# Designing a minibinder for a WXG100 protein

The target is the WXG100 family type VII secretion target from Streptomyces mirabilis.

Target sequence: MSSDHMSVDTGQLRGHSKELSDNASDVGAVLERFRSSLEALGTPWGKNDTYAEAFEKWYLQARDQMLASIENVQGALTQTGDKVDGAAKNYETNEANMMGGG

Starting binder sequence: EFKDFKELFKEHPPANSALYAPVLQLLAREANEFNDPSKATKKSKKALVKFMSASPAAGAFDEDDFDELDEQLSRANDFSDLEDAEDIWREFAE

Predicted complex (target, then binder):
């Protein structure tokens, strides 16, 4: 029975850790879909047109920033999930050691 | 010069819009679907708060560590360039 805040349900800790990892995986899937779509699309507007050149400069900047933002989200989530997972594992190890007898 | 592309597009829409429409649609769709990464960030902030609230043993994170993770997630959720793509898509396709 965990009646006090001194006791921790390790299933809850792992649940929160897994949620963070799942969120990171979801962002990773978004990133890969975007990369694949960009590859399939290419740059069909050409390069021998002043308008196409201006558009491409804007597009490359916007594209690269969008990719970087999604990568940053994925990285932050992965890093946070790893830290939370490590904390949960340290707690489980400490609980196991304390349950051991003399 | 190139910061004026939104005005250039507005004043002089391309005669051959078929060359530009697919990329604008992709960027606008991804901006809308980027709500998934933003939602993942919001879900992750909630999960982190729940982790800290549900577990005194989570004292492996001090308050400064928690604030760093929260700031890291907030900074990763900057989608300012996605807003520009949505504006252009609205002008062009909607």
């Amino acid at each position: 029975m965990s009646s006090d805040h001194m006791s921790v349900d390790t299933g809850q800790l792992r649940g929160h850790s897994k949620e963070l990892s799942d969120n990171a995986s979801d962002v990773g899937a978004v990133l890969e879909r975007f990369r694949s779509s960009l590859e399939a699309l290419g740059t069909p507007w050409g390069k021998n047109d002043t308008y196409a050149e201006a558009f491409e400069k804007w597009y490359l900047q916007a594209r690269d920033q969008m990719l970087a933002s999604i990568e940053n989200v994925q990285g932050a989530l992965t890093q946070t999930g790893d830290k939370v997972d490590g904390a949960a594992k340290n707690y489980e190890t400490n609980e196991a050691n304390m349950m051991g007898g003399g | 010069e190139f910061k004026d592309f939104k005005e250039l597009f507005k004043e002089h829409p391309p005669a051959n819009s078929a060359l530009y429409a697919p990329v604008l649609q992709l960027l606008a769709r991804e901006a809308n679907e980027f709500n998934d990464p933003s939602k993942a960030t919001k879900k992750s902030k909630k999960a982190l708060v729940k982790f800290m609230s549900a577990s005194p043993a989570a004292g492996a994170f001090d308050e400064d560590d928690f604030d760093e993770l929260d700031e890291q997630l907030s900074r990763a959720n900057d989608f300012s360039d996605l807003e520009d793509a949505e504006d252009i898509w609205r002008e062009f396709a909607e």

All structures and outcomes here are computed predictions, not experimental measurements.

## 1. Phe9Asp, Pro13Ala, Leu27Phe and Phe34Asn

In the starting binder, Phe9 rests against target Tyr51, which Pro13 grazes. Binder Leu27 meets target Phe34, Trp58, Tyr59 and Met66, while the binder's own Phe34 contacts target Ile70. Which binds more strongly, the start or a design with all four replacements?

The start, by a wide predicted margin. The variant has no reliable modelled placement. Putting polar groups at hydrophobic contacts or crowding position 27 could be responsible, but the effects cannot be separated.

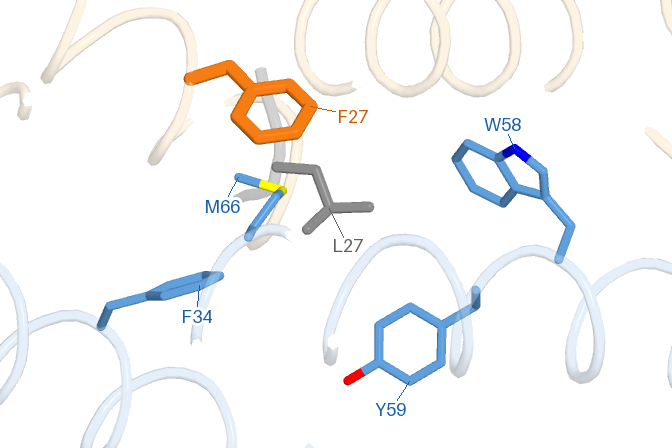
Leu27Phe is overlaid on the earlier pose, with the old side chain gray, the new one orange, and target Phe34, Trp58, Tyr59 and Met66 blue. Dashes in these pictures mark polar contacts in a single prediction; the text goes by what most predictions agree on, which may be fewer bonds.

## 2. Glu30Gln

Binder Glu30, in helix 2, lies against target Phe34 and Met66. True or false: Glu30Gln weakens binding?

False: predicted binding strengthens, and this design becomes the current lead. Gln30 keeps both contacts and adds target Ile70. A neutral amide probably suits these hydrophobic neighbors better than a carboxylate, which is costly to shield from water.

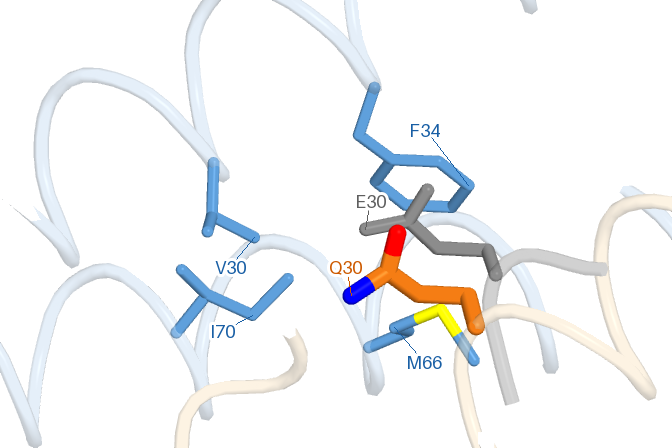
Glu30Gln is shown with target Val30, Phe34, Met66 and Ile70.

## 3. Leu69Tyr

In helix 3, binder Leu69 contacts target Thr80. Should you expect Leu69Tyr to leave binding intact, or change it?

Binding is predicted to stay intact, and the current lead is kept. Tyr69 reaches target Leu77 as well as Thr80. Elsewhere, gains such as a backbone hydrogen bond from binder Ala76 to target Ser69 may offset losses such as binder Ile88's contact with target Trp58.

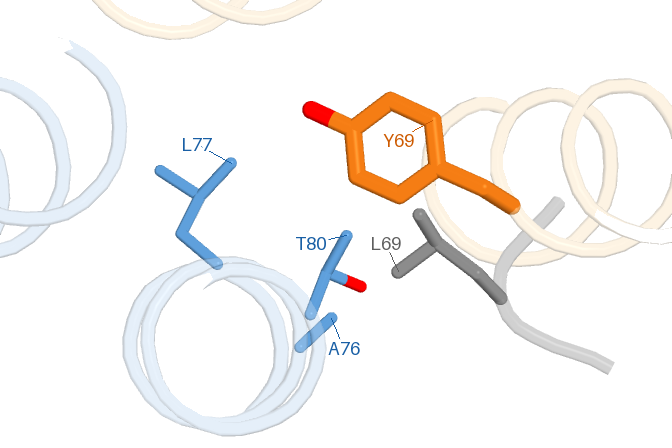
Leu69Tyr appears beside target Ala76, Leu77 and Thr80.

## 4. Pro22Phe

Binder Pro22, in helix 2, only brushes target Leu41. Is binding diminished in the Pro22Phe design?

Yes, predicted binding falls steeply, so proline stays. No dependable bound structure emerges, and the slight original contact does not explain the loss. The ring may not fit, or proline may help shape this part of the helix.

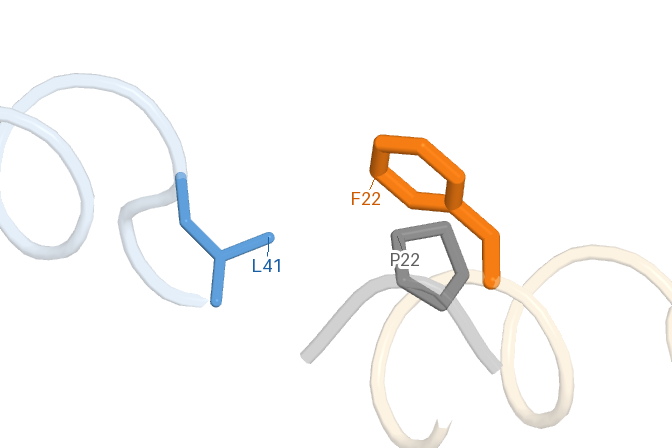
Pro22Phe is drawn with target Leu41.

## 5. Leu19Phe, Ala40Val, Phe79Tyr and Leu82Glu

In binder helix 2, Leu19 meets target Trp45, and Ala40 skims target Asn23, Val27 and Leu77. In helix 4, Phe79 and Leu82 contact target Ser69 and Met66, respectively. Do these replacements together gain affinity?

No, predicted affinity drops sharply, and none is kept. The binder cannot be placed with confidence. A charge beside target Met66 or extra bulk at the other sites might be the cause.

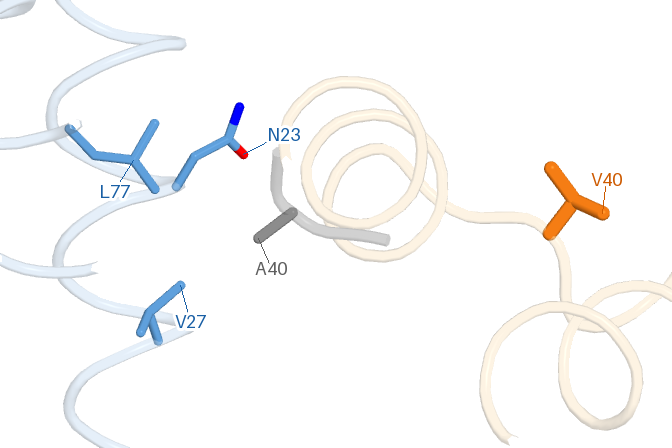
Ala40Val is overlaid on the earlier pose near target Asn23, Val27 and Leu77.

## 6. Leu82Ala

Binder Leu82, in helix 4, leans on target Met66. Would Leu82Ala hurt how the binder sticks?

No, the prediction shows no real effect, and the current lead stands. Ala82 makes no lasting target contact. Elsewhere a little packing is lost, while binder Ala40 gains a backbone hydrogen bond to target Asn23. The leucine's contact appears dispensable.

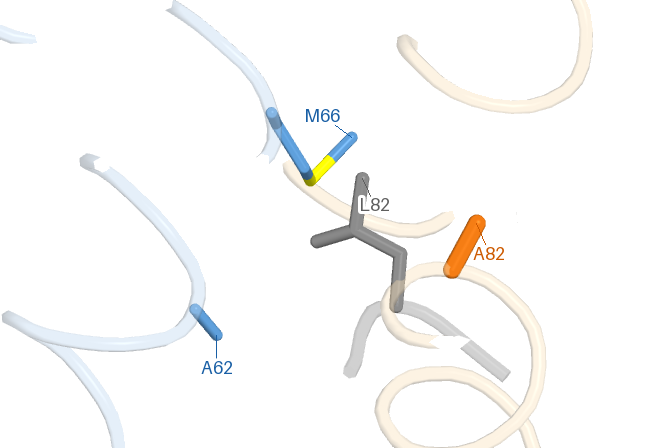
Leu82Ala is shown with target Ala62 and Met66.

## 7. Tyr20Asp, Gln30Phe, Phe51Tyr and Phe79Ser

Binder Tyr20 sits among target Trp45, Tyr51 and Phe55, and Gln30 among target Phe34, Met66 and Ile70. Binder Phe51 meets target Leu13, His16, Val84 and Ala87, while Phe79 touches target Ser69. How does a design with these four replacements rank against the current lead?

The current lead is predicted to bind far more strongly and is retained. The variant's bound arrangement is uncertain. Aspartate in an aromatic cluster is a plausible liability, as are added bulk at 30 and a buried hydroxyl at 51, but none is tested alone.

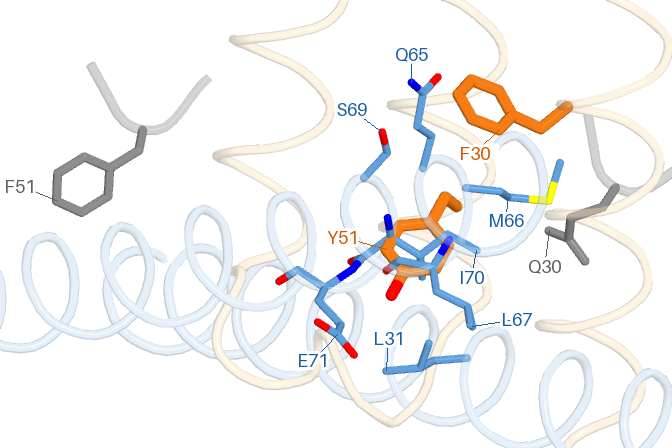
Gln30Phe and Phe51Tyr are overlaid on the earlier pose, with target Leu31, Gln65, Met66, Leu67, Ser69, Ile70 and Glu71.

## 8. Phe51Ile

Binder Phe51, in helix 2, nestles against target Leu13, His16, Val84 and Ala87. True or false: Phe51Ile makes a weaker binder?

True, modelled binding weakens, so phenylalanine stays. Ile51 holds target His16 and Val84 but loses Leu13 and Ala87, and binder Gln30 and Ala76 lose contacts too. The smaller, branched side chain probably cannot span the patch that the ring covers.

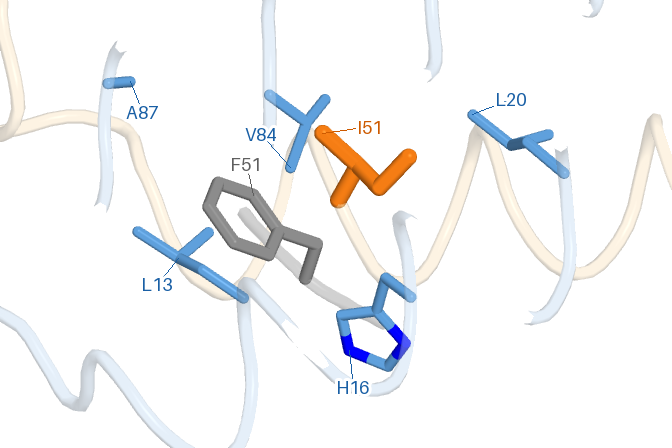
Phe51Ile appears among target Leu13, His16, Leu20, Val84 and Ala87.

## 9. Glu1Asn, Leu8Ala, Ser44Asp and Phe79Trp

Binder Glu1 grazes target Lys57, and Leu8, in helix 1, contacts target Tyr51. Binder Ser44 hydrogen-bonds to target Asn23, and Phe79 meets target Ser69. Should you expect binding to survive these replacements unchanged?

No, expect a large change for the worse, and the set is dropped. No trustworthy complex is predicted. Asp44 might repel nearby target Glu19, and Ala8 might leave target Tyr51 less covered, though the individual effects are unknown.

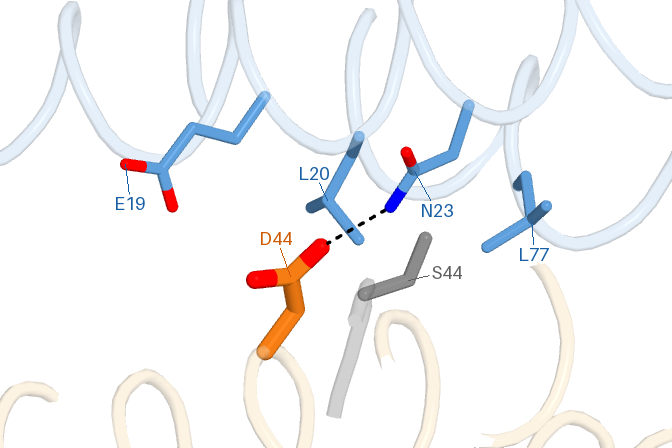
Ser44Asp is drawn with target Glu19, Leu20, Asn23 and Leu77.

## 10. Glu1Arg

Glu1, at the binder's amino terminus, makes only glancing contact with target Lys57. Is binding diminished by Glu1Arg?

No, it is predicted to be about the same, leaving the current lead in place. Arg1 finds no steady partner, and binder Pro56 loses touch with target Val8. The terminus is probably too peripheral for its charge to matter much.

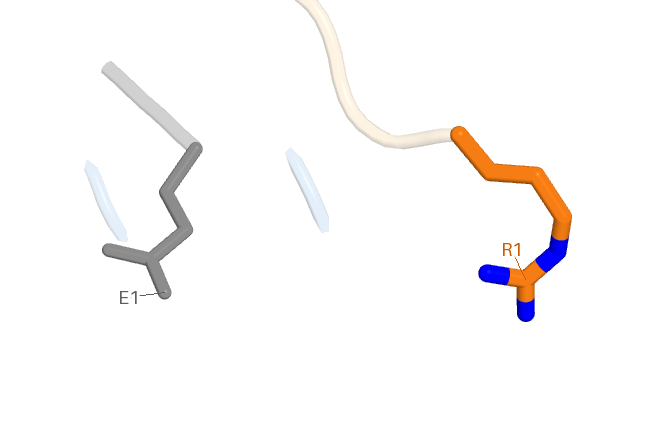
Glu1Arg is shown with the old binder overlaid on the new pose and no target residue close enough to draw.

## 11. Thr41Ile

Binder Thr41, in helix 2, just reaches target Val73. Is Thr41Ile a gain-of-affinity replacement?

Yes, predicted affinity improves, giving a new current lead that also carries Gln30. Ile41 now packs against target Val73, as does binder Leu73, and binder Phe66 meets target Thr80, although some other contacts lapse. Isoleucine keeps threonine's branching but trades the hydroxyl for more hydrocarbon, which likely fills this nonpolar spot better.

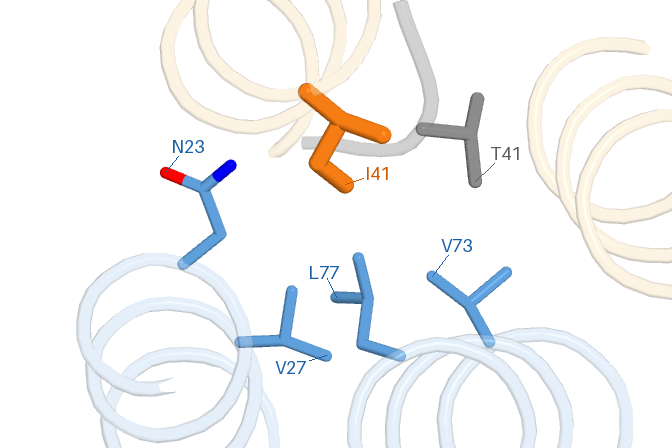
Thr41Ile appears with target Asn23, Val27, Val73 and Leu77.

## 12. Ser44Asn, Ala60Asp, Phe61Leu and Phe79Lys

Binder Ser44 hydrogen-bonds to target Asn23. In the loop after helix 2, Ala60 has no steady partner, while Phe61 lies on target Lys83, Val84 and Ala87. Binder Phe79 now contacts target Gln65 and Met66. Would these four replacements hurt binding?

No, they are predicted to help, and all four join the current lead. Asn44 keeps the hydrogen bond and adds contact with target Glu19. Asp60 meets target Ala87 and hydrogen-bonds to target Asn90. Leu61 preserves the old ring's partners, and Lys79 has no lasting target contact. The added contacts may outweigh that loss, but credit belongs to the set.

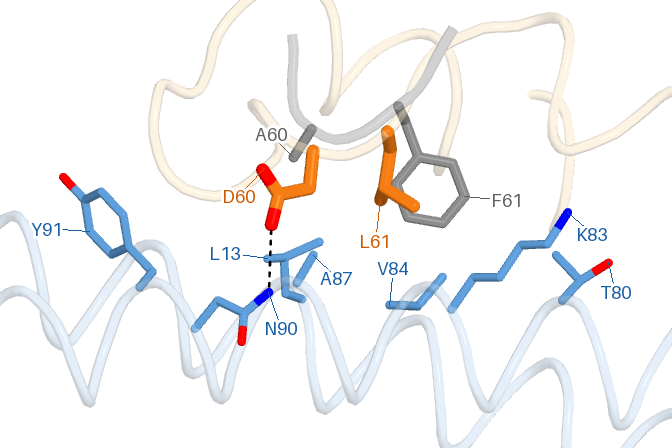
Phe61Leu and Ala60Asp are shown with target Leu13, Thr80, Lys83, Val84, Ala87, Asn90 and Tyr91.

## 13. Glu68Asp

Binder Glu68, in helix 3, skims target Ala76 and Gln79. Which binds more strongly, the Glu68Asp design or the current lead?

Neither: they look equivalent in the prediction, so glutamate stays. Asp68 brushes the same residues. Shortening a side chain at the rim while keeping its charge probably changes little.

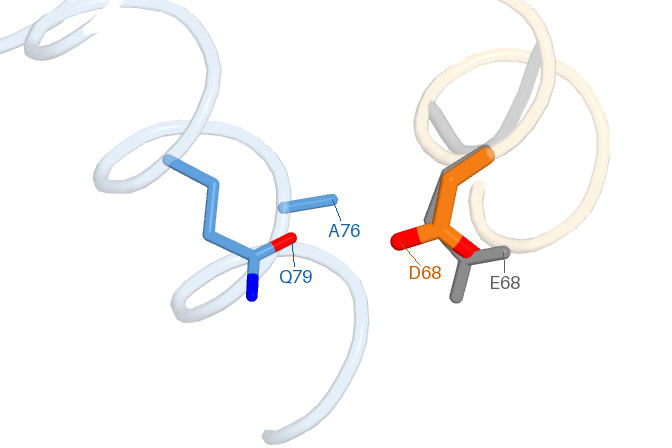
Glu68Asp is drawn beside target Ala76 and Gln79.

## 14. Leu19Ile

Binder Leu19, early in helix 2, rests on target Trp45. True or false: Leu19Ile weakens binding?

False: computed binding barely shifts, and the current lead is unchanged. Ile19 still meets target Trp45, although binder His12 loses its packing against target Tyr51. Either aliphatic side chain seems able to cover the tryptophan.

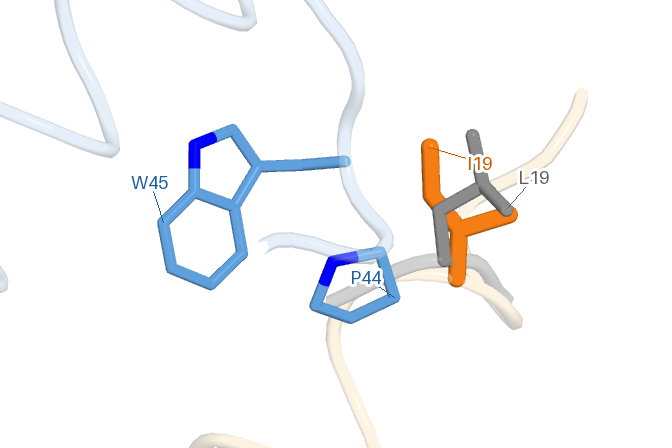
Leu19Ile appears with target Pro44 and Trp45.

## 15. Phe2Met, Phe9Tyr, Leu24Ala and Ala47Ser

Binder Phe2 and Leu24 both contact target Trp58, Phe9 meets target Tyr51, and Ala47 grazes target His16. Should you expect these replacements to leave binding intact, or change it?

Predicted binding stays about level, and the set is not adopted. Met2, Tyr9 and Ser47 keep the earlier partners, but Ala24 loses target Trp58, and binder Gln30 loses target Met66 and Ile70. The fairly conservative changes in helix 1 may preserve enough packing, though opposing effects could be hidden.

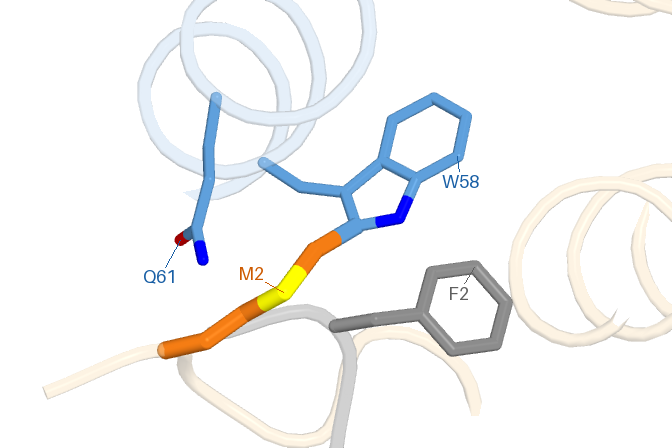
Phe2Met is shown near target Trp58 and Gln61, with the old binder overlaid on the new pose.

## 16. Glu1Phe, Leu61Trp, Ala76Asn and Ala85Trp

Binder Glu1 now brushes target Trp58 and Gln61, and Leu61 sits on target Lys83, Val84 and Ala87. Binder Ala76, in helix 3, touches target Ser69, and Ala85, in helix 4, meets target Trp58. Is binding diminished with all four replaced?

Yes, predicted binding is greatly diminished, and the current lead stands. Asn76 keeps target Ser69 and hydrogen-bonds to its backbone, and Trp85 retains target Trp58, but Phe1 and Trp61 lack steady contacts. Binder Ala57 parts from target Asp9, and Asp60 loses its bond to target Asn90. Tryptophan at 61 may be too bulky and displace the loop, though the other replacements could contribute.

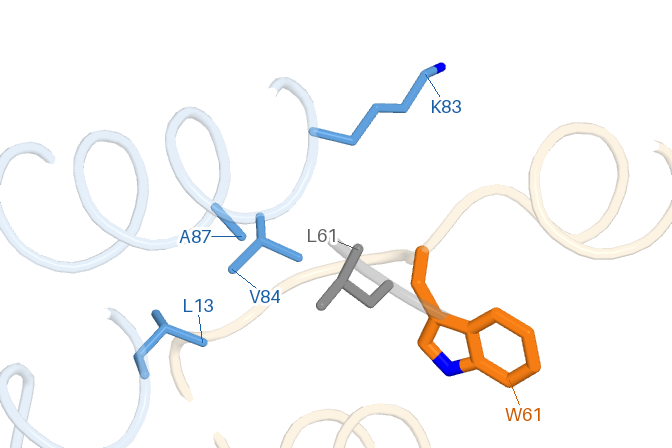
Leu61Trp is drawn with target Leu13, Lys83, Val84 and Ala87.

## What the target wants from a binder

Design 12 is the best overall, with far stronger predicted binding than the start. It carries Glu30Gln, Thr41Ile, Ser44Asn, Ala60Asp, Phe61Leu and Phe79Lys.

Final binder sequence: EFKDFKELFKEHPPANSALYAPVLQLLARQANEFNDPSKAIKKNKKALVKFMSASPAAGDLDEDDFDELDEQLSRANDKSDLEDAEDIWREFAE

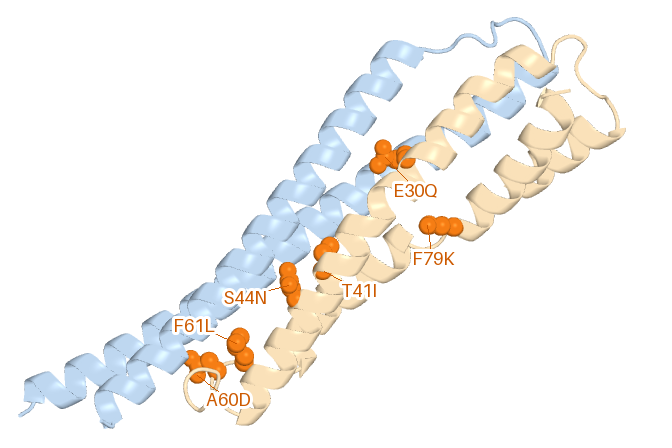
The final complex shows the target in pale blue and the binder in pale orange, with side chains that differ from the start as orange spheres.

The predictions favor a long, mostly hydrophobic face built around binder helix 2. Binder Leu19, Tyr20, Val23, Leu26 and Leu27, supported by helix 1, cover a target patch that includes Phe34, Trp45, Tyr51, Phe55 and Trp58. Single replacements give the clearest preferences: neutral glutamine over glutamate at 30, nonpolar isoleucine over threonine at 41, phenylalanine over isoleucine at 51, and proline over phenylalanine at 22.

Polar links accompany this packing, from binder Glu33, Asn44, Asp60 and Asp65 to target Arg33, Asn23, Asn90 and Lys83, respectively. Asn44, Asp60, Leu61 and Lys79 are supported only as a group. Arginine at binder position 1, isoleucine at 19, aspartate at 68, tyrosine at 69 and alanine at 82 are tolerated without clear gain.

More tentatively, because the evidence comes from combined replacements, the predictions favor keeping acidic side chains off the target's aromatic patch at binder positions 9 and 20, and avoiding added bulk at 27, 30 and 61.